# A helical minibinder against a DUF4304 domain

The starting design is a helical minibinder of 72 residues, set against a DUF4304 domain-containing protein from Alteromonadaceae.

Target sequence: MDKKLERSNADKVLRMLTNQIKALGFTRTKPTIWVREREHLVQFIHIHKFTFGPFFRIHTCVRPLNSELEFVALFGPIEQELNELARFEYAEEPSSIEKCASAMSQFISTCSEEWYSTLGTSTALLSSQSVLDAQEQMSLRESLDGKSKASNIERTRFLLKIA

Starting binder: MDLYEELYRLIRELKDEVPEDDSPLFEKILSSDFPDLSKMEKELYLIVRDNPEGYELYNEIMTVIAMIEISR

The predicted pose of the binder on its target:
């Protein structure tokens, strides 16, 4: 596949996906980031287009609003950790674009949502099974105790481009 | 955390997991002052395609690359 066409078709897949996951509450705020705020947490999807072929990777991620991190960390599973058979590949044909976008939105609406409702809850994120490191767990605990820092919340909103 | 330091730490771990045949490529990558992240993604993928024991480390490397790109 020509590289210009590959990039153009990747953009088409992601635009279609954006529309399909809007009903789940996700808003695309960066070229590779879709966000949904839930109380003390930002739930976000990161999507990476590989440079060597027409495929995507999906990270199902969470960040405490009160995070002290000065960068966007990708705490959460990649798609293969949630479904070993997940494959998000497109081709030149327009039908492959729709098929890829639909597979990705189906994954987000099922596998990612299941993860958010199980291992991505505040309770699970403060447990021994947490994807968060100790610093992020402390930030979440502080938030739950009503001790969030306004500067931390402002930074999270800036980094993830949330209004 | 310095994401570039973490990136190079993981690349060194991957170098140790795969056959020495690819050592010159790793040495070139590790000596770069201004890494081309897109080129690195492709070059490392070609190594792990033939050496699946490195796949887990490749996934960690890709995660750090993504974090760097998001932060730009």
């Amino acid at each position: 596949m020509d590289k210009k066409l590959e990039r153009s078709n990747a953009d088409k897949v992601l635009r279609m996906l954006t529309n399909q996951i809007k009903a789940l509450g996700f808003t695309r705020t960066k070229p590779t980031i879709w966000v949904r705020e839930r109380e003390h947490l930002v739930q976000f999807i990161h999507i990476h287009k590989f440079t060597f072929g027409p495929f995507f990777r999906i990270h199902t991620c969470v960040r405490p609003l009160n995070s002290e991190l000065e960068f966007v960390a990708l705490f959460g599973p990649i798609e293969q950790e949630l479904n070993e058979l997940a494959r998000f590949e497109y081709a030149e044909e327009p039908s492959s674009i729709e098929k890829c976008a639909s597979a990705m939105s189906q994954f987000i609406s099922t596998c990612s949502e299941e993860w958010y409702s199980t291992l991505g809850t505040s309770t699970a994120l403060l447990s021994s099974q947490s994807v968060l490191d100790a610093q992020e767990q402390m930030s979440l605990r502080e938030s739950l105790d009503g001790k969030s820092k306004a500067s931390n919340i402002e930074r999270t909103r800036f980094l993830l481009k949330i209004a | 955390m310095d994401l570039y330091e973490e990136l190079y730490r993981l690349i060194r771990e991957l170098k140790d997991e795969v056959p020495e045949d690819d050592s010159p490529l790793f040495e070139k990558i590790l000596s770069s002052d201004f890494p081309d992240l897109s080129k690195m993604e492709k070059e490392l993928y070609l190594i792990v395609r033939d050496n699946p024991e490195g796949y887990e480390l490749y996934n960690e490397i890709m995660t750090v690359i993504a974090m760097i790109e998001i932060s730009r």

The binder spans two target loops and the strands beside them. Its helix 3 lies along the target's Phe50–Thr51–Phe52 loop, where binder Glu41 hydrogen-bonds to Thr51 and nearby His48. Helix 4 crosses the strands and brings binder Met67 and Ile70 to the hydrophobic loop running from target Phe71 to Leu74. Binder Met1 and Leu3 also rest on that Phe71.

Every structure here is computed, and every gain, loss or tie is an estimate rather than a measurement. Each candidate is built on, and compared with, the best design so far, called the current lead. All changes are in the binder.

## Helices 3 and 4 against the two loops

What happens with Tyr58→Arg/Met67→Pro, both in helix 4?

Result: The modelled interface deteriorates sharply, and no reliable pose emerges. Met67 had covered target Ala73 and Leu74, while Tyr58 only grazed target Phe50 and Phe52. Proline removes a long hydrophobic side chain and cannot donate the backbone hydrogen bond a helix needs. That makes it a likely culprit, though the arginine may contribute.

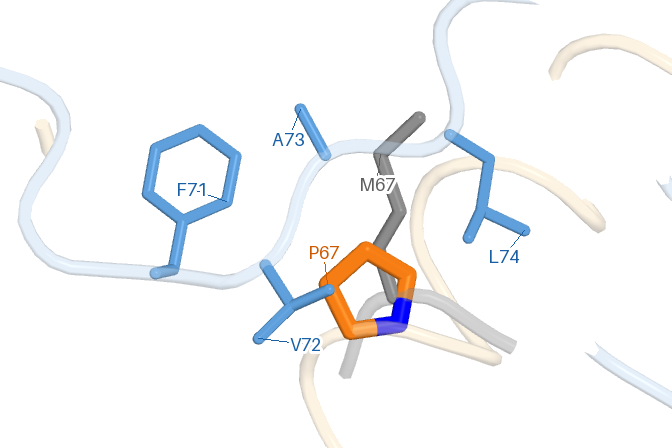
Met67→Pro beside target Phe71, Val72, Ala73 and Leu74, with the old side chain gray, the new one orange and target residues blue. Throughout, dashed lines are the polar contacts of just the one model drawn; the text counts only contacts that most of the models share.

How does Lys42→Met/Tyr55→Phe, in helices 3 and 4, compare?

Result: It scores about level with the current lead, which stays. Methionine lies against target Phe52 as lysine did. Phenylalanine lacks the hydroxyl with which Tyr55 bonded to target Gln80, so that bond appears dispensable, unless the two changes offset each other.

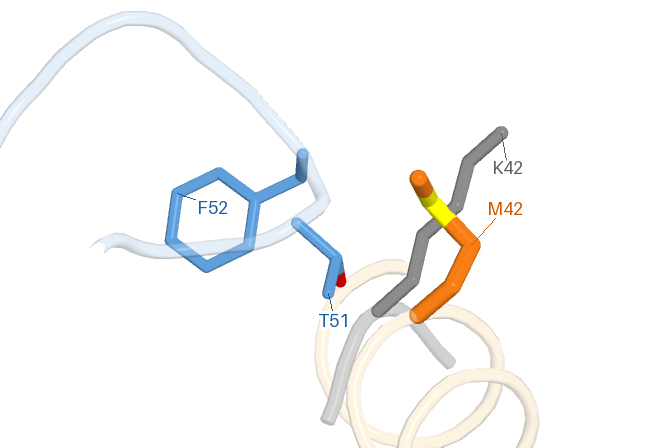
Lys42→Met near target Thr51 and Phe52.

What about shortening a side chain in each of these helices, with Glu41→Asn/Ile70→Val?

Result: Predicted binding is weaker. Glu41 bonded to target His48 and Thr51 and packed along Phe50 to Phe52; asparagine only brushes His48 and Thr51. Val70 keeps the backbone bond to target Lys30 and the contact with Val72, and picks up Ile33, but lets go of His46 and Leu74. Reach probably matters at one or both positions.

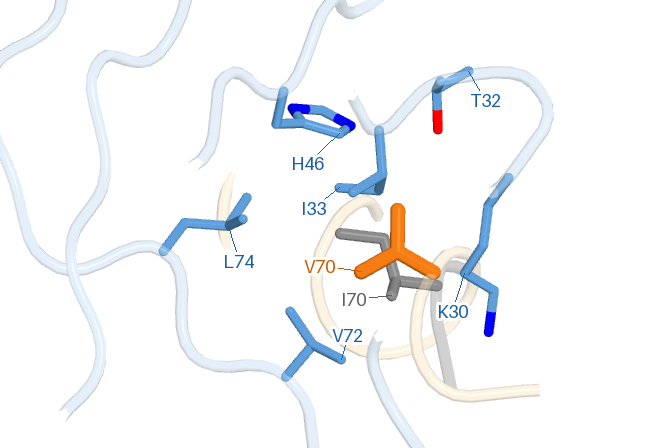
Ile70→Val among target Lys30, Ile33, His46, Val72 and Leu74.

Does Tyr4→Val/Ser38→Asp, in helices 1 and 3, make a difference?

Result: The modelled interface improves, and both changes pass into the current lead. The contacts do not explain why. Neither residue at position 4 touches the target steadily, and Asp38 repeats serine's packing and backbone hydrogen bond with target Thr51. An effect on the binder's own fold or charge is possible.

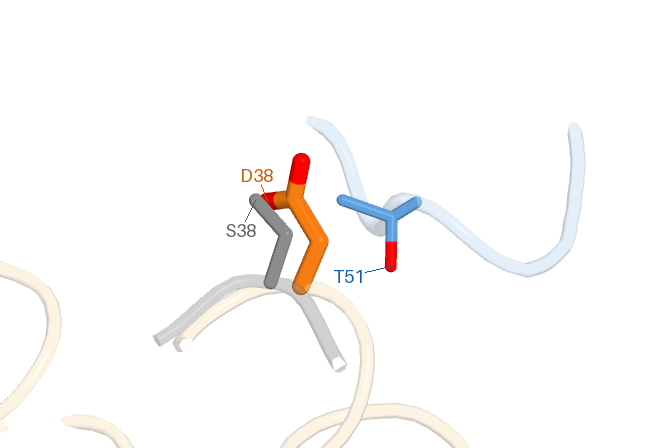
Ser38→Asp next to target Thr51.

## Along helix 4 and across to helix 3

Where does Tyr58→Val/Thr63→Met, both in helix 4, leave the design?

Result: It scores far below the current lead. Met63 adds target His59 to threonine's contact with Leu74, while Val58 gives up the light touch on target Phe50 and Phe52. Binder Asn59 loses its bond to target Arg57, and binder Met62 leaves target His48. The bulkier residue at 63, or the missing ring at 58, may shift the helix.

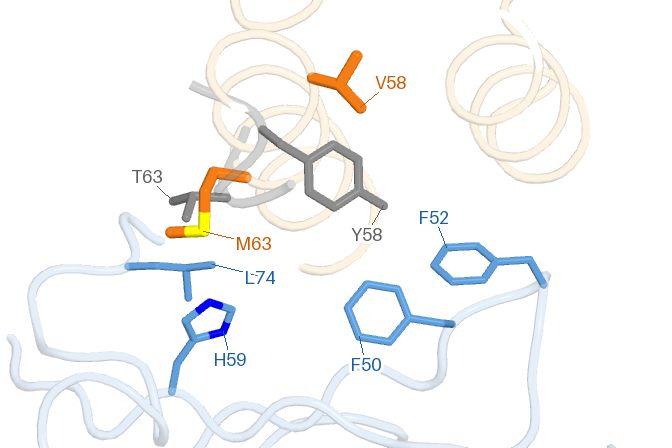
Thr63→Met and Tyr58→Val with target Phe50, Phe52, His59 and Leu74.

What follows from Glu41→Thr/Met67→Phe, one change in each helix?

Result: Predicted binding is much weaker, with no dependable placement of the binder. Threonine is probably too short for Glu41's bonds to target His48 and Thr51. A rigid ring may also fit poorly where flexible Met67 lay over target Phe71, Ala73 and Leu74. Either could be responsible.

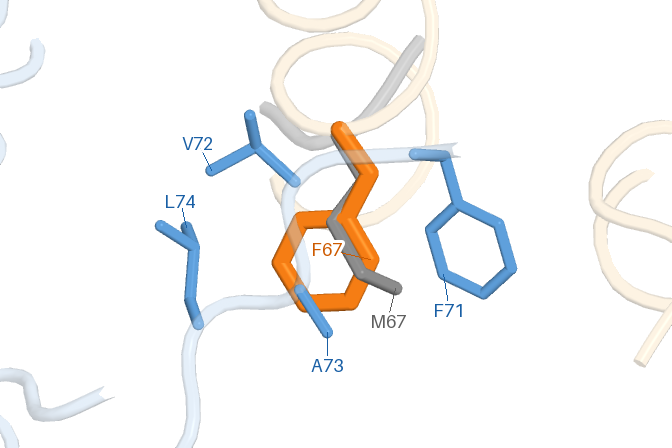
Met67→Phe by the target loop from Phe71 to Leu74.

How does the design respond to Tyr45→Phe in helix 3 with Glu69→Pro in helix 4?

Result: The modelled interaction gets far weaker, and the pose becomes uncertain. Phenylalanine retains the ring that Tyr45 laid against target Phe52. Glu69 scarcely reached target His48, but proline there could distort the helix just before binder Ile70, making it the likelier cause.

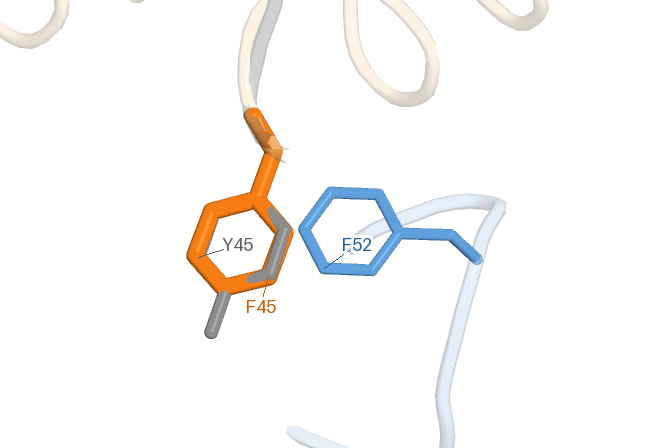
Tyr45→Phe near target Phe52, with the variant laid onto the earlier design's pose.

And Tyr58→Gln/Met67→Phe, both in helix 4?

Result: The candidate scores far below the current lead and finds no convincing pose. Phe67 has now fared badly with two different partners, which suggests that the target's Phe71–Leu74 loop needs more than just any hydrophobic residue. Still, removing the Tyr58 ring from beside target Phe50 and Phe52 could also be costly.

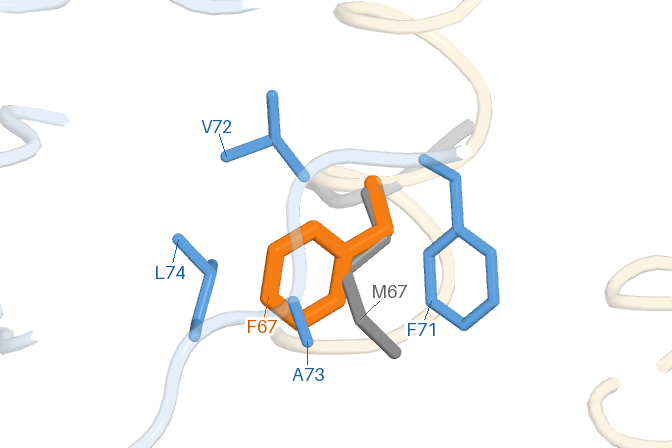
Met67→Phe with target Phe71 to Leu74, the variant overlaid on the earlier design's pose.

What do two acids in helix 4 do, Asn59→Glu/Thr63→Glu?

Result: The modelled interface deteriorates greatly. Glu59 turns a hydrogen bond with target Arg57 into a salt bridge, but Glu63 hardly meets target Leu74, on which threonine packed. Binder Glu41 also loses a bond to target Thr51 and its packing on Phe50 and Phe52. A charge beside leucine may be unfavorable, and one new salt bridge does not ensure a better design.

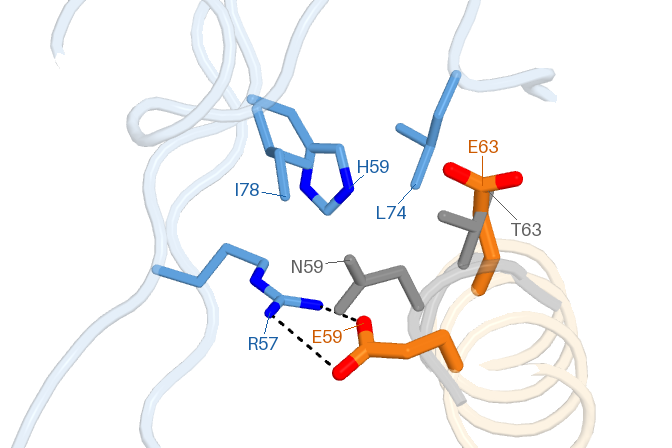
Thr63→Glu and Asn59→Glu near target Arg57, His59 and Leu74.

## Around target Phe52 and Phe71

How does Lys42→Asp in helix 3 fare with Met62→Leu in helix 4?

Result: Predicted binding is stronger, and the current lead takes on both changes. Lys42 simply leaned on target Phe52. Asp42 packs on target Thr51 and hydrogen-bonds to it and to the Phe52 backbone, as a short carboxylate can do at a loop's edge. Leu62 keeps target Phe50 but drops His48, and binder Tyr58 now packs on target Phe52. The new bonds are a plausible reason, though leucine may share the credit.

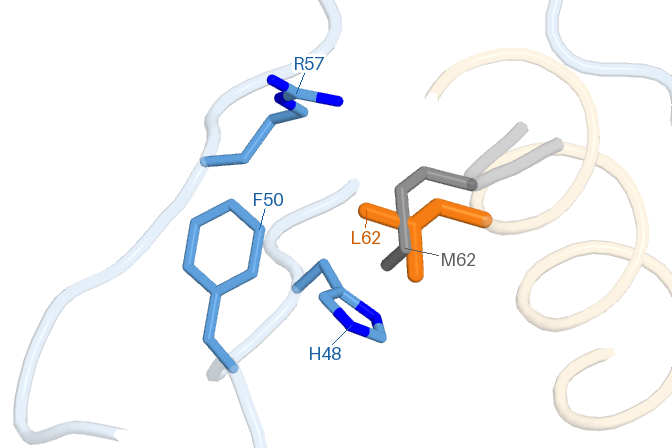
Met62→Leu with target His48, Phe50 and Arg57.

What comes of Met67→Lys/Ser71→Thr, toward the end of helix 4?

Result: The modelled interaction becomes much weaker, leaving no trustworthy pose. Lysine is long and flexible like methionine, but would bring a charge to target Phe71, Ala73 and Leu74. Binder Ser71 made only glancing contact with target Phe71 and Val72, so position 67 seems the likelier cause.

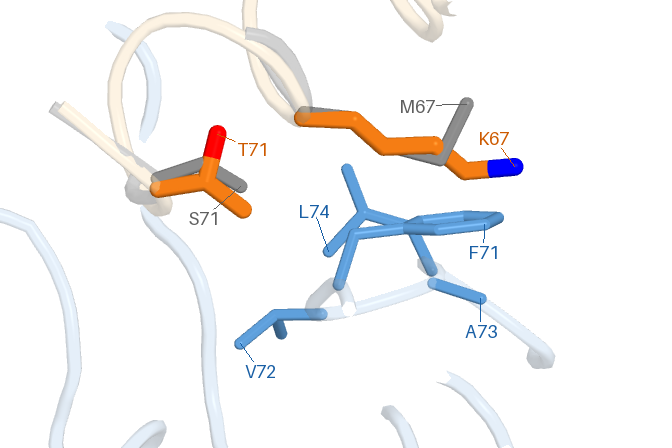
Met67→Lys and Ser71→Thr by target Phe71 to Leu74, with the variant placed on the earlier design's pose.

What about Leu3→Gly/Ser71→Val, at opposite ends of the binder?

Result: This scores far below the current lead, again without a settled pose. Glycine removes the side chain that packed on target Phe71 and may loosen helix 1. Valine, like threonine before it, branches close to the backbone and might crowd the target loop that serine only skimmed.

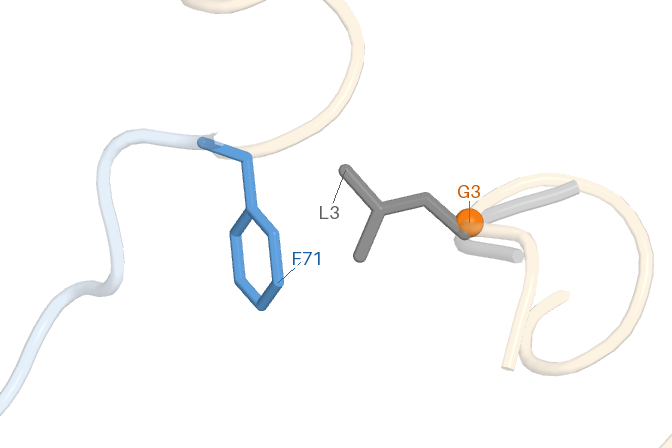
Leu3→Gly near target Phe71, with the variant superimposed on the earlier design's pose.

What happens with Tyr45→Asp in helix 3 and Leu62→Met, which restores the starting residue?

Result: Predicted binding is much weaker. Asp45 still touches target Phe52 and Met62 still touches Phe50, but binder Glu41 loses its packing on Phe52, and binder Asp42 its packing on Thr51. A small acid is a poor substitute for a ring against phenylalanine, and it may repel those two neighboring acids. The reversion could add to the loss.

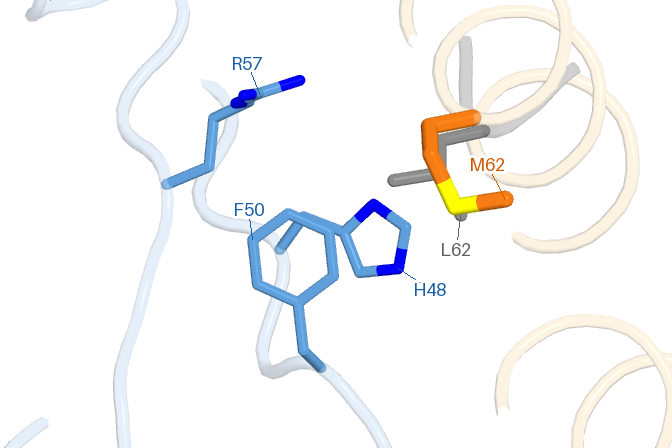
Leu62→Met beside target His48, Phe50 and Arg57.

## The strands and the loop edges

How does Tyr58→Arg/Ile70→Thr, both in helix 4, turn out?

Result: The modelled interface deteriorates severely, and the binder cannot be placed with assurance. Ile70 nestled among target Lys30, Ile33, His46, Val72 and Leu74, a largely hydrophobic patch that smaller, polar threonine would probably fill poorly. Arginine also replaces the ring that packed on target Phe52.

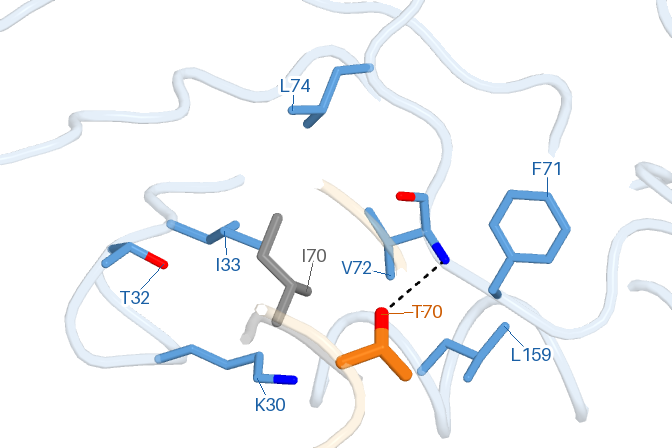
Ile70→Thr with target Lys30, Ile33, Val72 and Leu74.

What is the effect of Leu62→His/Glu69→Val, in the same helix?

Result: The candidate falls far below the current lead. His62 keeps target Phe50 and gains packing and a hydrogen bond with His48, while Val69 loses a faint touch on that histidine. However, binder Glu41 loses its packing on target Thr51 and Phe52 and its bond to the Thr51 backbone. The histidine may gain its contacts at Glu41's expense, although valine's poor fit to helices could matter too.

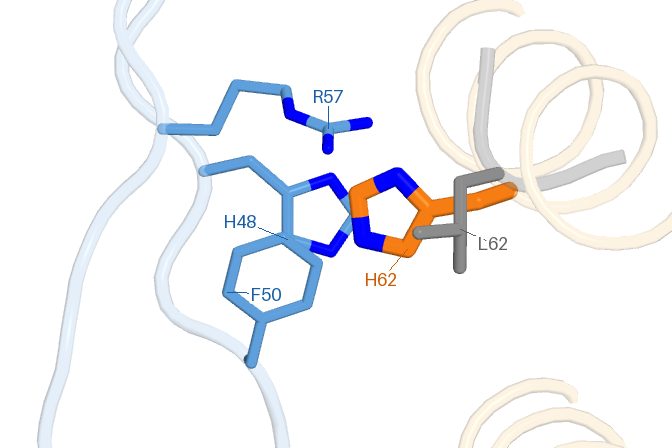
Leu62→His near target His48, Phe50 and Arg57.

Does Leu3→Lys/Asp38→Glu, in helices 1 and 3, change anything?

Result: The modelled interaction gets weaker. Lys3 still rests on target Phe71 and Glu38 on target Thr51, so the contacts offer no clear explanation. Lysine may be a poorer partner than leucine for an aromatic ring.

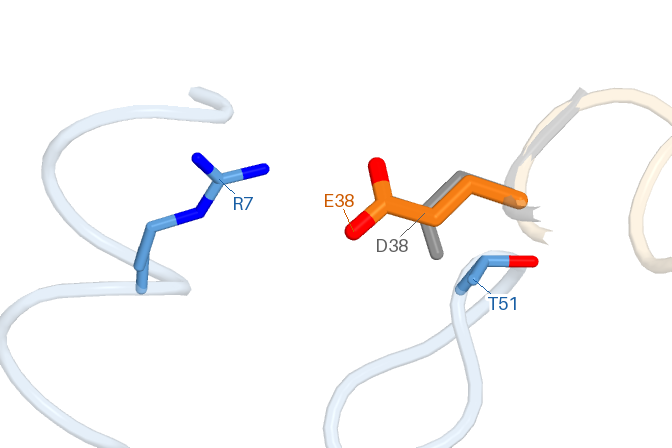
Asp38→Glu with target Arg7 and Thr51.

How does Asp42→Leu/Ile70→Met, in helices 3 and 4, compare?

Result: Predicted binding is weaker. Leu42 packs on target Phe52 but cannot make aspartate's bonds to Thr51 and the Phe52 backbone. Met70 keeps most of isoleucine's neighbors but loses target Lys30, backbone bond included. Binder Tyr58 also comes off target Phe52. The pattern fits a preference for hydrogen bonding at 42, without isolating it.

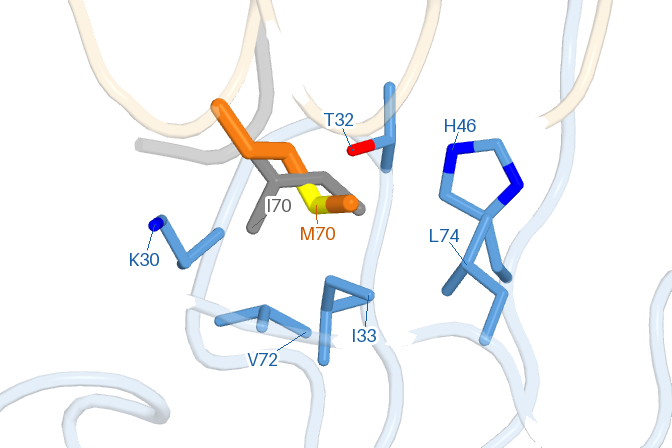
Ile70→Met among target Lys30, Ile33, His46, Val72 and Leu74.

## The whole interface

The best design overall carries Tyr4→Val/Ser38→Asp/Lys42→Asp/Met62→Leu. It scores far above the starting design, and its interface is predicted with confidence.

Final binder: MDLVEELYRLIRELKDEVPEDDSPLFEKILSSDFPDLDKMEDELYLIVRDNPEGYELYNEILTVIAMIEISR

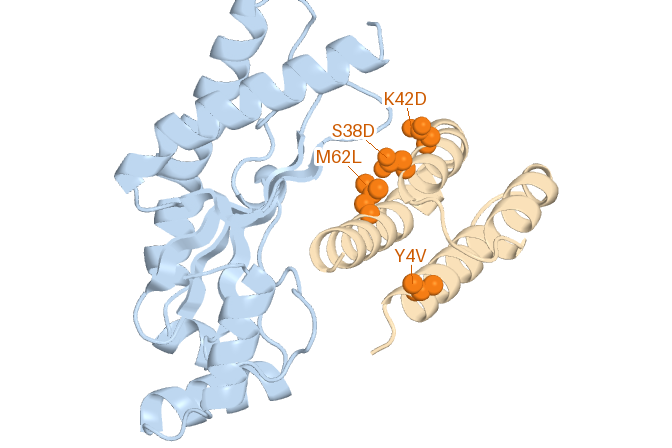
The final complex, with the target pale blue, the binder pale orange and the side chains that differ from the start as orange spheres.

What, then, does this target want from a binder? Since the changes came in pairs, each single preference is an inference.

At the target's Phe50–Phe52 loop, the predictions favor hydrogen-bonding acids flanked by nonpolar packing. Binder Glu41 has the length to reach target His48 and the Thr51 backbone, Asp42 bonds to Thr51 and the Phe52 backbone, and Asp38 sits against Thr51. Around them, binder Tyr45 and Tyr58 meet target Phe52, and Leu62 meets Phe50.

At the target's Phe71–Leu74 loop and the adjoining strands, the predictions favor well-fitted hydrophobic side chains: flexible methionine at binder position 67, isoleucine at 70 and leucine at 3. Between the loops, they favor keeping binder Asn59 by target Arg57 and compact Thr63 by target Leu74.

They argue against proline in helix 4, a charge or a rigid ring at 67, shorter residues at 41 or 70, and giving up the ring at 45 or 58. They also caution against counting on a new salt bridge or hydrogen bond when it comes with a looser hold by binder Glu41 on the target loop.